Side-chain substitutions in a nanobody designed against a Marinobacter HigB toxin

The binder covers a surface of the target formed mainly by strands, bordered by a helix on one side and by loops. The target is a HigB family toxin of a type II toxin-antitoxin system from Marinobacter, possibly a single domain of it, and the binder is a nanobody. All structures and binding effects here are computed rather than measured, and may be mistaken.

Target sequence: MRLVGRERVSSSNIGDPSAQAWLSVWMSEISEAQWSSPCDLLDHYPSAQDQGNGMFLFSIGDRGLYLEVLISFSQKIACILHISESNES

Starting nanobody: EVQLQASGGGLVQPGGSLRLSCAASGIISRINVMSWYRQAPGKQREVVATILSDGVTDYQDSVEGRFTISRDMAKNTVYLQMNSLKPEDTAVYFCNALSFYRGEQDYWGQGTQVTVSS

Predicted complex (target, then binder):
Amino acid sequence: MRLVGRERVSSSNIGDPSAQAWLSVWMSEISEAQWSSPCDLLDHYPSAQDQGNGMFLFSIGDRGLYLEVLISFSQKIACILHISESNES
Amino acid sequence: EVQLQASGGGLVQPGGSLRLSCAASGIISRINVMSWYRQAPGKQREVVATILSDGVTDYQDSVEGRFTISRDMAKNTVYLQMNSLKPEDTAVYFCNALSFYRGEQDYWGQGTQVTVSS
Repeated sequence: MRLVGRERVSSSNIGDPSAQAWLSVWMSEISEAQWSSPCDLLDHYPSAQDQGNGMFLFSIGDRGLYLEVLISFSQKIACILHISESNES
Repeated sequence: EVQLQASGGGLVQPGGSLRLSCAASGIISRINVMSWYRQAPGKQREVVATILSDGVTDYQDSVEGRFTISRDMAKNTVYLQMNSLKPEDTAVYFCNALSFYRGEQDYWGQGTQVTVSS
């Protein structure tokens, strides 16, 4: 898929090296992905959350951080919107 | 419903410049992504440049540094400034708008021909 907004990851100032490593792998995998549907995405990332209307949340290595991504499977584009914190505690 | 009108194509010599325009009308406040695509004869349509509603941009490697996508919010128009044009940039260029309001919806403009030839 074409990945847009990589600079939002680098500008997020995440100090946790394991979160940065997870994000680096994630960006590589998304860029090479050939997913045609949400089902294909969830087969690869079973813990991803489909929020509806093209919005997906990816849990960043159980760090209480989520990557918010807007995805079009028809155009094969993934747009990084931002990184948010979970308030589930 | 969104309507897109692409314009600005033409014949230009190598090294020249063109500016493409994509005027949007209709319910444009719901558009999340605007992109320029191109299709050369015998090739698949490919994305050239993308701009998000907040101004973040992305470019195909082959055009980065030469092409610039921009948006005029007052005119509801997206531009593609194409500099240092090469013969391999010859294609029909299409603008596309993508909305995720209550499901994914995409809108296409008609193509505009860009020809780079000496």

Numbering is sequential along each chain and follows no antibody scheme. Residues belong to the binder unless marked as the target's.

In the starting model, Asp54 and Asp58 of CDR2 form salt bridges with target Arg8 and Arg2, respectively. Val56 lies against target Arg8, while Val47 touches target Arg2 and Thr50 hydrogen-bonds to it. Leu52 covers target Val4 and Cys79, and Asn32 of CDR1 meets target Leu70. In CDR3, Phe100 spans target Asn53, Gly54 and Leu70 to Ser72, and Glu104 hydrogen-bonds to target Ser72 and Ser74. Tyr37, Asn96 and Leu98 gather around target Gln75. Each variant is made from and compared with the best design so far, called the parent.

L52I with Y59G probably makes no real difference to predicted affinity. Isoleucine at CDR2 position 52 covers target Val4 and Cys79 as leucine did, and Tyr59 had no lasting target contact to lose. Gly59 only grazes target Arg2, and Thr50 gains contact with target Val4. The starting design remains the parent.

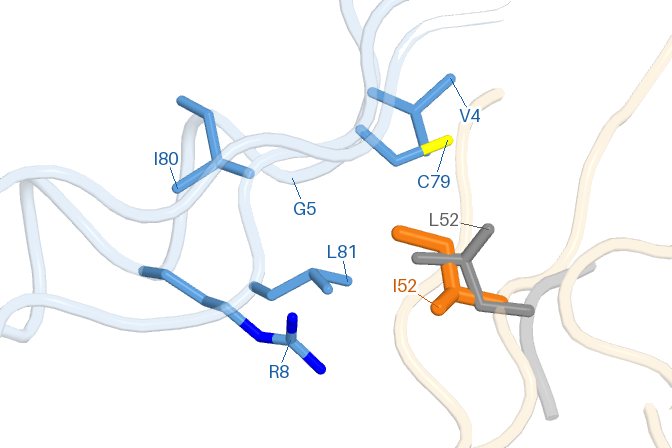
L52I is shown near target Val4, Arg8 and Cys79, with the old side chain in gray, the new one in orange and target residues in blue. The close-ups each come from a single predicted structure, whose polar contacts are dashed; some don't hold up in repeat predictions, and the text doesn't count them.

With V33I and V56L, binding is predicted to improve. In CDR1, Val33 scarcely reached target Ile77 and Cys79, whereas Ile33 rests against target Leu70 and Cys79. In CDR2, Leu56 keeps the contact with target Arg8 and extends to target Val4 and Gly5. Elsewhere, Ile31 replaces Asn32 against target Leu70 and the Arg102 backbone bonds to target Asn53, while Leu52 loses target Val4 and Phe100 loses target Ile71. Each substitution adds one carbon and plausibly fills spare room, but neither can be credited alone. This variant becomes the parent.

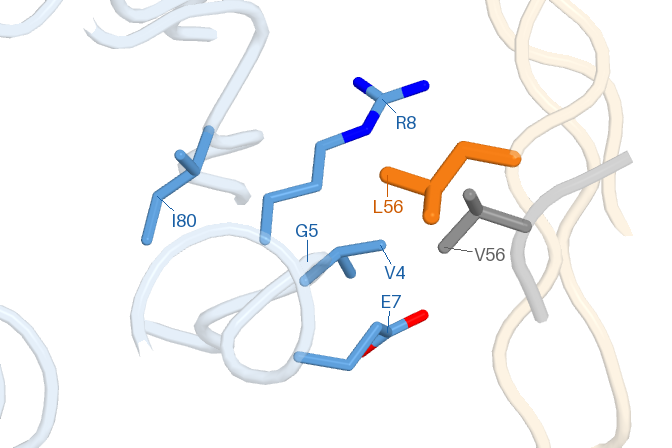
V56L is shown with target Val4, Gly5, Glu7, Arg8 and Ile80.

Predicted affinity for F100S is severely compromised. The parent's CDR3 ring lies across target Asn53, Gly54, Leu70 and Ser72, a span that a small polar serine cannot cover. The variant cannot be placed reliably on the target, so its contacts are unknown, but the result suggests that the ring is an anchor. Phe100 is retained.

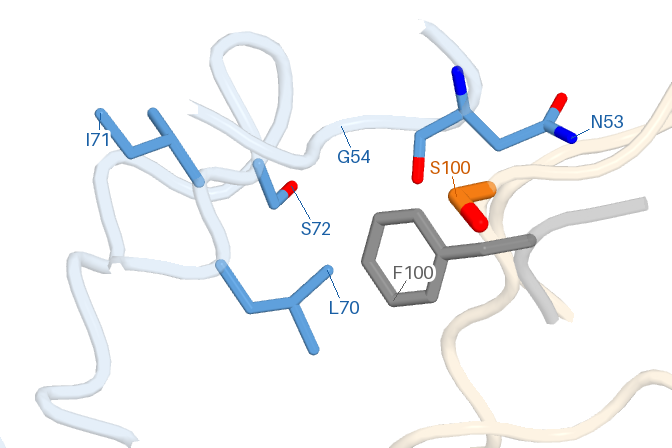
F100S is laid onto the parent's pose beside target Asn53, Gly54 and Leu70 to Ser72.

L56Q with F100T probably brings a large loss in modelled affinity. Glutamine puts a polar amide where leucine met target Val4, Gly5 and Arg8, and threonine removes the aromatic ring over target Leu70. No dependable binding arrangement emerges. Given the serine variant, losing the ring could be sufficient, and the cost of Gln56 remains unknown. The parent stands.

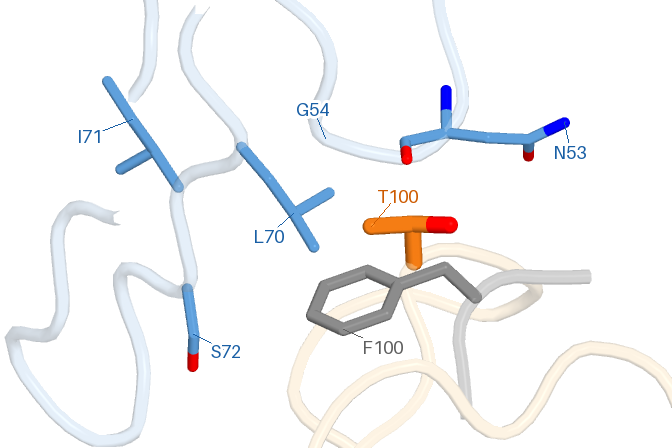
F100T is superimposed on the parent's pose near target Asn53, Gly54 and Leu70 to Ser72.

With I31T, binding is expected to hold. Threonine gives up this CDR1 position's contact with target Leu70, but Asn32 takes it over. Asn96 bonds to target Gln75 and Phe100 regains target Ile71, while Leu56 loses target Val4 and Arg102 its bond to target Asn53. These exchanges appear to balance, suggesting that Ile31 is dispensable. The substitution is not carried forward.

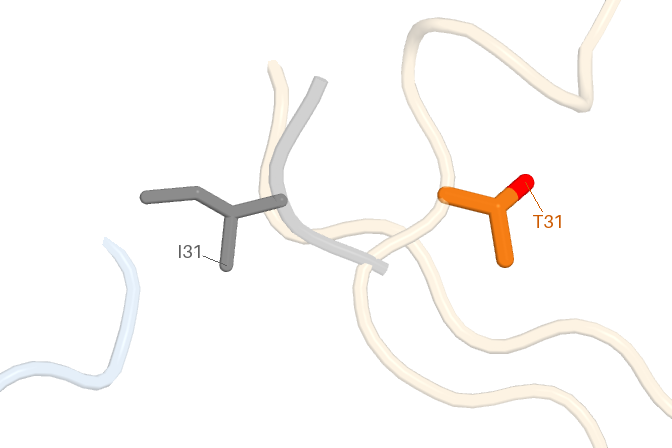
I31T is shown with the parent laid onto the new pose and no target residue close enough to draw.

Computed affinity for I33D with D54W falls steeply. Aspartate brings a charge to the spot where Ile33 met nonpolar target Leu70 and Cys79, and tryptophan removes the charge that paired with target Arg8. Burying a carboxylate or breaking a salt bridge could each be costly, but the modelled complex is too uncertain to interpret. Neither substitution is kept.

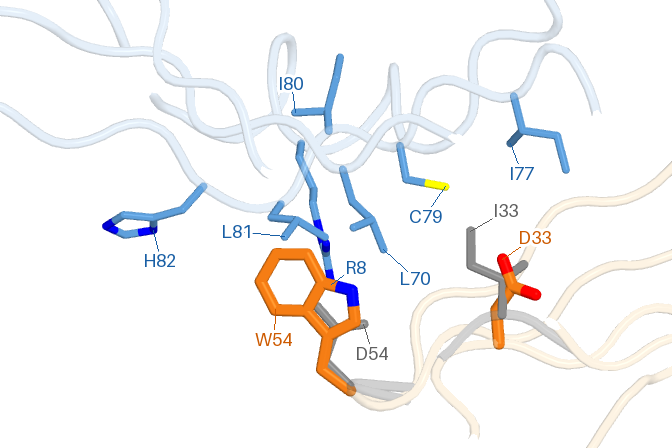
D54W and I33D are laid onto the parent's pose near target Arg8, Leu70, Ile77 and Cys79.

I33A probably causes a large loss in predicted affinity. Alanine is nonpolar but much shorter than the isoleucine that reached target Leu70 and Cys79, and the variant finds no convincing position on the target. Because this substitution stands alone and adds no charge, it points to a need for side-chain volume at position 33. Isoleucine stays.

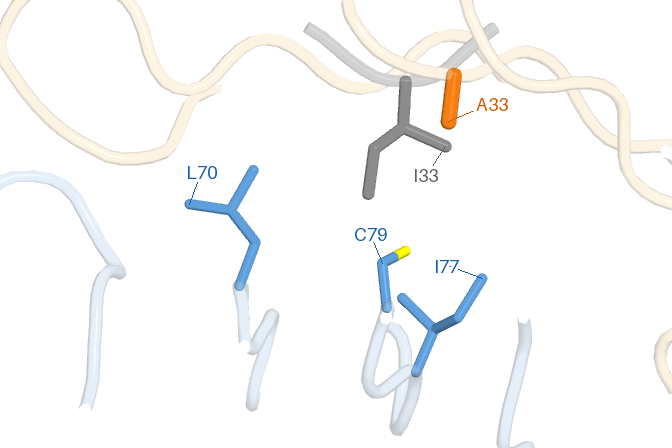
I33A is shown with target Leu70, Ile77 and Cys79.

With D54Y and L56K, binding is predicted to worsen greatly. In the parent, target Arg8 has both an acidic partner in Asp54 and a nonpolar neighbour in Leu56. The variant removes the acid and introduces a positive charge nearby. Repulsion is a reasonable inference, although there is no trustworthy structure to confirm it or to separate the two effects. The parent is unchanged.

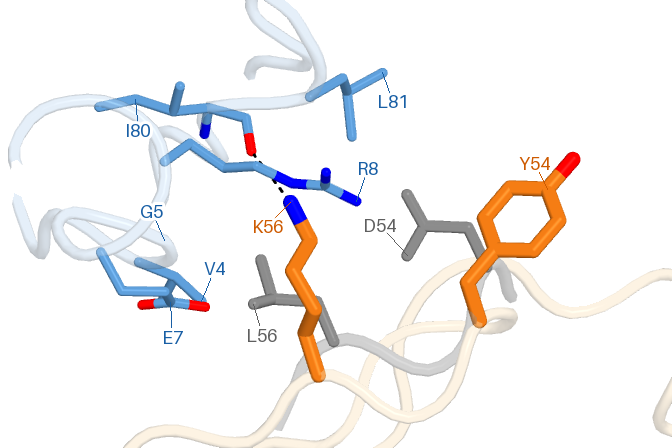
L56K and D54Y are shown near target Val4, Gly5, Glu7 and Arg8.

Predicted affinity for L52W with T57R is heavily compromised. Leu52 sits against target Cys79 in the parent, while Thr57 only brushes target Glu7. Tryptophan may be too bulky for the leucine's space, and any attraction between arginine and that glutamate does not rescue the pair. The variant's placement is unresolved, leaving the cause open, and both substitutions are dropped.

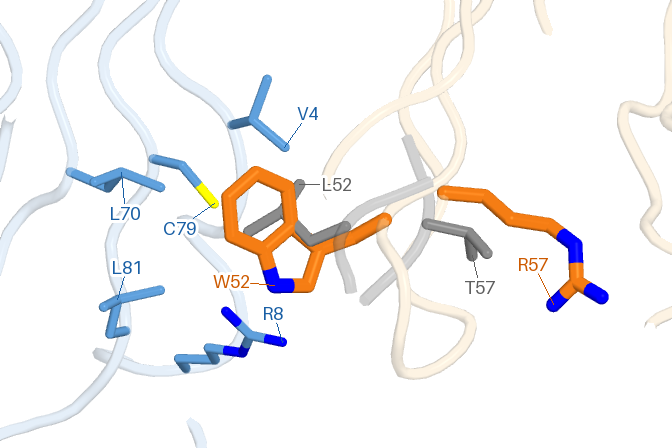
L52W and T57R are shown with target Val4, Arg8, Leu70, Cys79 and Leu81.

I33F probably means a large loss in computed affinity. The ring keeps contact with target Cys79 but meets target Ile77 in place of Leu70. Ile31 also leaves target Leu70, Leu56 leaves target Val4, and Asp106 loses a hydrogen bond to target Gln75, although Phe100 gains target Ile71. Such scattered changes suggest that the ring shifts the binder's seating. Taken with alanine, this implies a narrow tolerance for size and shape, and Ile33 is retained.

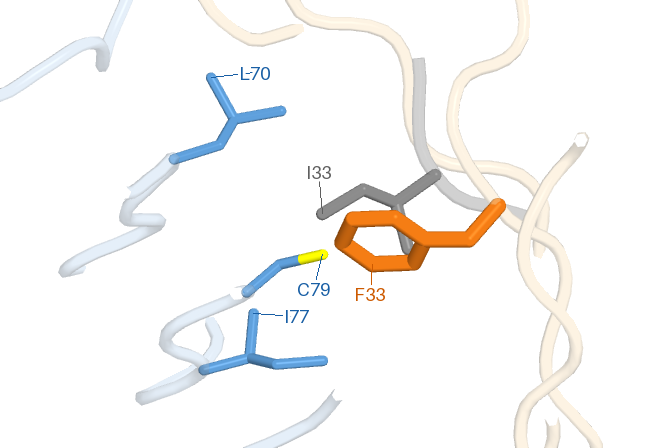
I33F is shown beside target Leu70, Ile77 and Cys79.

With L98I, modelled binding improves. Leucine at this CDR3 position touched target Gln75, and isoleucine reaches target Ser72 as well. Phe100 gains target Ile71, and Glu104 adds hydrogen bonds to the backbone of target Phe73 and Ser74. The two side chains are isomers, so the benefit plausibly comes from shape, with branching nearer the backbone settling CDR3 against the target loop. This variant becomes the parent, carrying V33I, V56L and L98I.

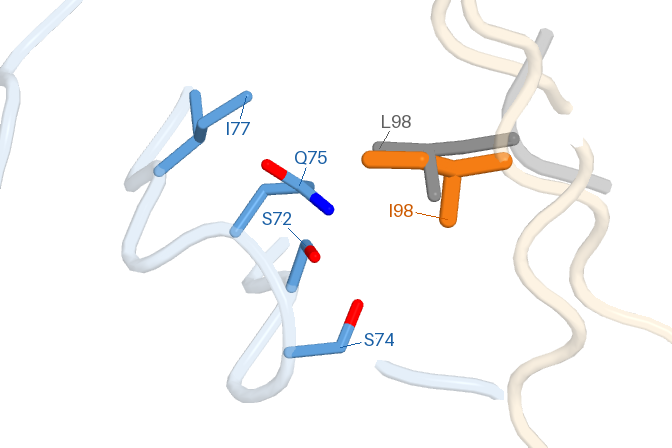
L98I is shown with target Ser72, Ser74, Gln75 and Ile77.

Expected affinity for D58N with D106E is greatly reduced. Asn58 still touches target Val4, but offers target Arg2 only a hydrogen bond in place of a salt bridge. In CDR3, Glu106 preserves aspartate's hydrogen bond and packing with target Gln75. Ile31 loses target Leu70, and Ile33 loses target Cys79. The missing charge is a plausible cause, though the longer glutamate may contribute. Neither substitution is adopted.

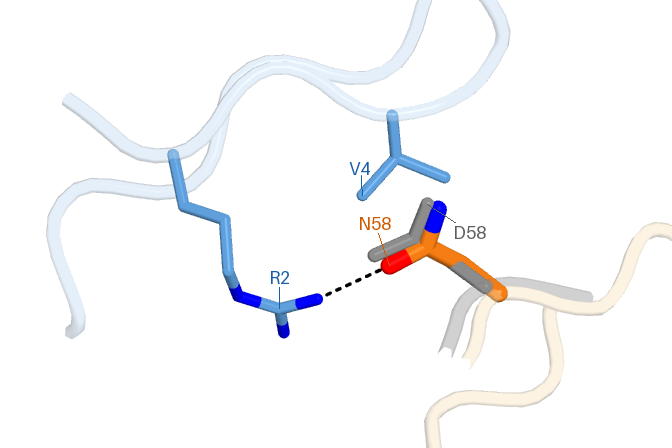
D58N is shown with target Arg2 and Val4.

L56T with D58N probably gives a large loss in predicted affinity. Threonine trades leucine's coverage of target Val4, Gly5 and Arg8 for a hydrogen bond to that arginine. Asn58 keeps target Val4 but here makes no bond to target Arg2, and Ile31 leaves target Leu70. CDR2 thus gives up both packing and a charge pair, and the parent stays.

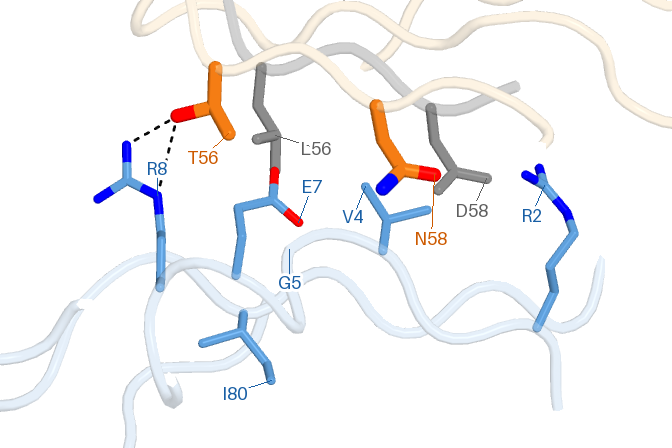
L56T and D58N are shown near target Arg2, Val4, Gly5 and Arg8.

With L56G, binding is predicted to worsen. Lacking a side chain, glycine loses target Val4 and Gly5 and only skims target Arg8. Leu52 picks up target Val4, apparently without making up the difference. This supports a contribution from the Leu56 side chain itself, which is retained.

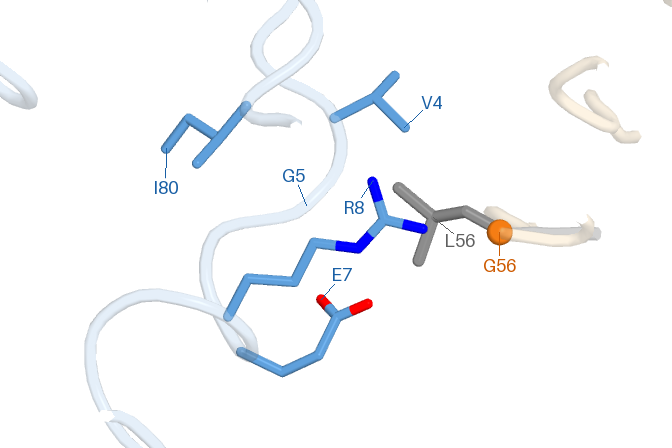
L56G is shown beside target Val4, Gly5, Glu7, Arg8 and Ile80.

Modelled affinity for I33T with D54A is severely compromised. Threonine is branched like isoleucine but smaller and more polar, a likely mismatch for target Leu70 and Cys79. Alanine cannot form the salt bridge with target Arg8. The variant has no well-defined binding geometry, and the loss cannot be divided between the substitutions. Both are discarded.

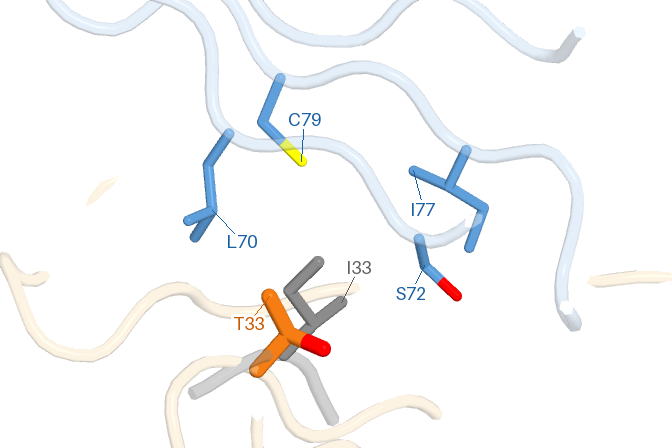
I33T is shown with target Leu70, Ser72, Ile77 and Cys79.

S35L with G103S probably produces a large drop in computed affinity. Ser35 of CDR1 barely reached target Arg2, and leucine instead contacts target Ile77. In CDR3, Ser103 loses glycine's faint contact with target Asn53. Meanwhile Ile31 loses target Leu70, Ile33 loses target Cys79, and Thr50 loses its bond to target Arg2. Leucine may crowd its neighbours, or serine may restrict a loop shape that glycine allows. The parent is kept.

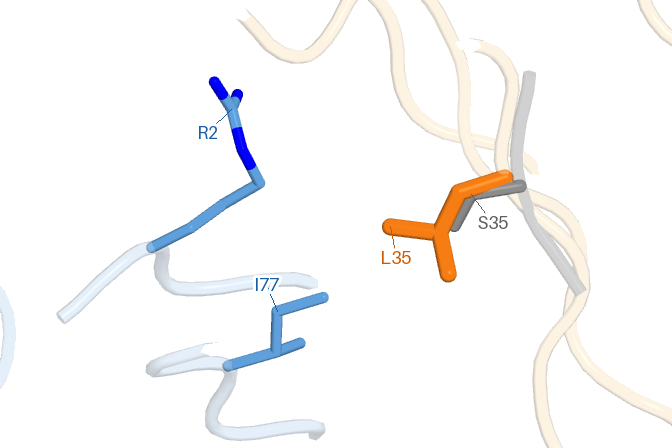
S35L is shown with target Arg2 and Ile77.

With L56T alone, predicted binding worsens. Threonine again hydrogen-bonds to target Arg8, which seems a poor exchange for leucine's packing against target Val4, Gly5 and Arg8. The loss is smaller than when D58N accompanied it on the same parent, implying that the Asp58 salt bridge makes its own contribution. Leu56 stays.

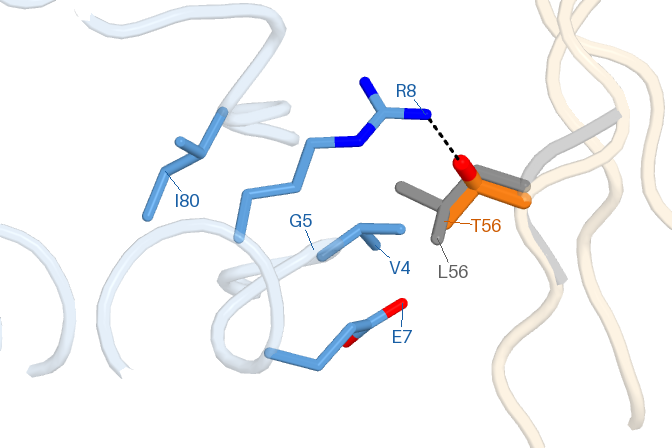
L56T is shown near target Val4, Gly5, Glu7, Arg8 and Ile80.

Predicted affinity for S35M with D106F is compromised. Methionine, like serine, makes only glancing contact with target Arg2. Phe106 still lies against target Gln75 but cannot supply aspartate's hydrogen bond, and Tyr37 loses its bond to the same residue. Asn32 replaces Ile31 at target Leu70, Ile33 gains target Ile77, and Leu56 loses target Val4. Depriving the glutamine of polar partners may explain the decline, though neither substitution is tested alone. Neither is carried forward.

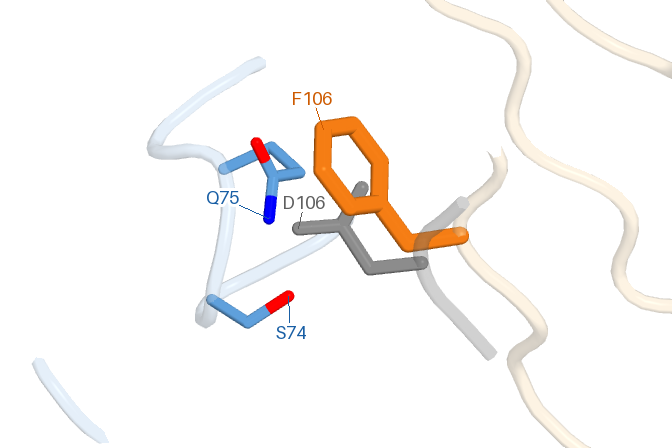
D106F is shown with target Ser74 and Gln75.

The best design overall carries V33I, V56L and L98I. It is predicted to bind far better than the starting nanobody, with moderate confidence in its modelled interface.

Final nanobody: EVQLQASGGGLVQPGGSLRLSCAASGIISRINIMSWYRQAPGKQREVVATILSDGLTDYQDSVEGRFTISRDMAKNTVYLQMNSLKPEDTAVYFCNAISFYRGEQDYWGQGTQVTVSS

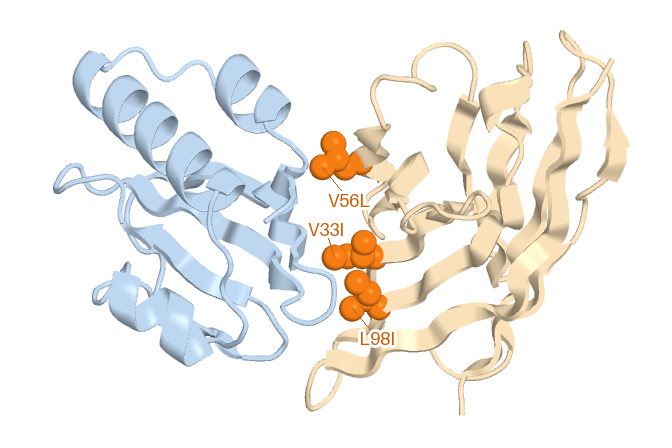
The final complex is shown with the target in pale blue, the binder in pale orange and the side chains changed by V33I, V56L and L98I as orange spheres.

The predictions favor closely fitted nonpolar side chains over this target's strands. These are isoleucine at binder position 33 against target Leu70 and Cys79, a phenylalanine ring at 100 over target Asn53, Gly54 and Leu70 to Ser72, leucine at 56 across target Val4, Gly5 and Arg8, and isoleucine at 98 beside target Ser72 and Gln75. Position 52 appears to accept leucine or isoleucine, and position 31 tolerates threonine. Around this core, the models favor aspartates at 58 and 54 opposite target Arg2 and Arg8, although Asp54 is changed only in combinations. They also retain hydrogen bonds from Tyr37, Glu104 and Asp106 to the target stretch from Ser72 to Gln75.

The predictions disfavor shrinking position 33 or making it aromatic, placing small polar residues at 100, and trading the packing at 56 for a hydrogen bond. On the less direct evidence of paired substitutions, they also argue against polar residues at 33, removal of either CDR2 acid, and added bulk at 35 or 52.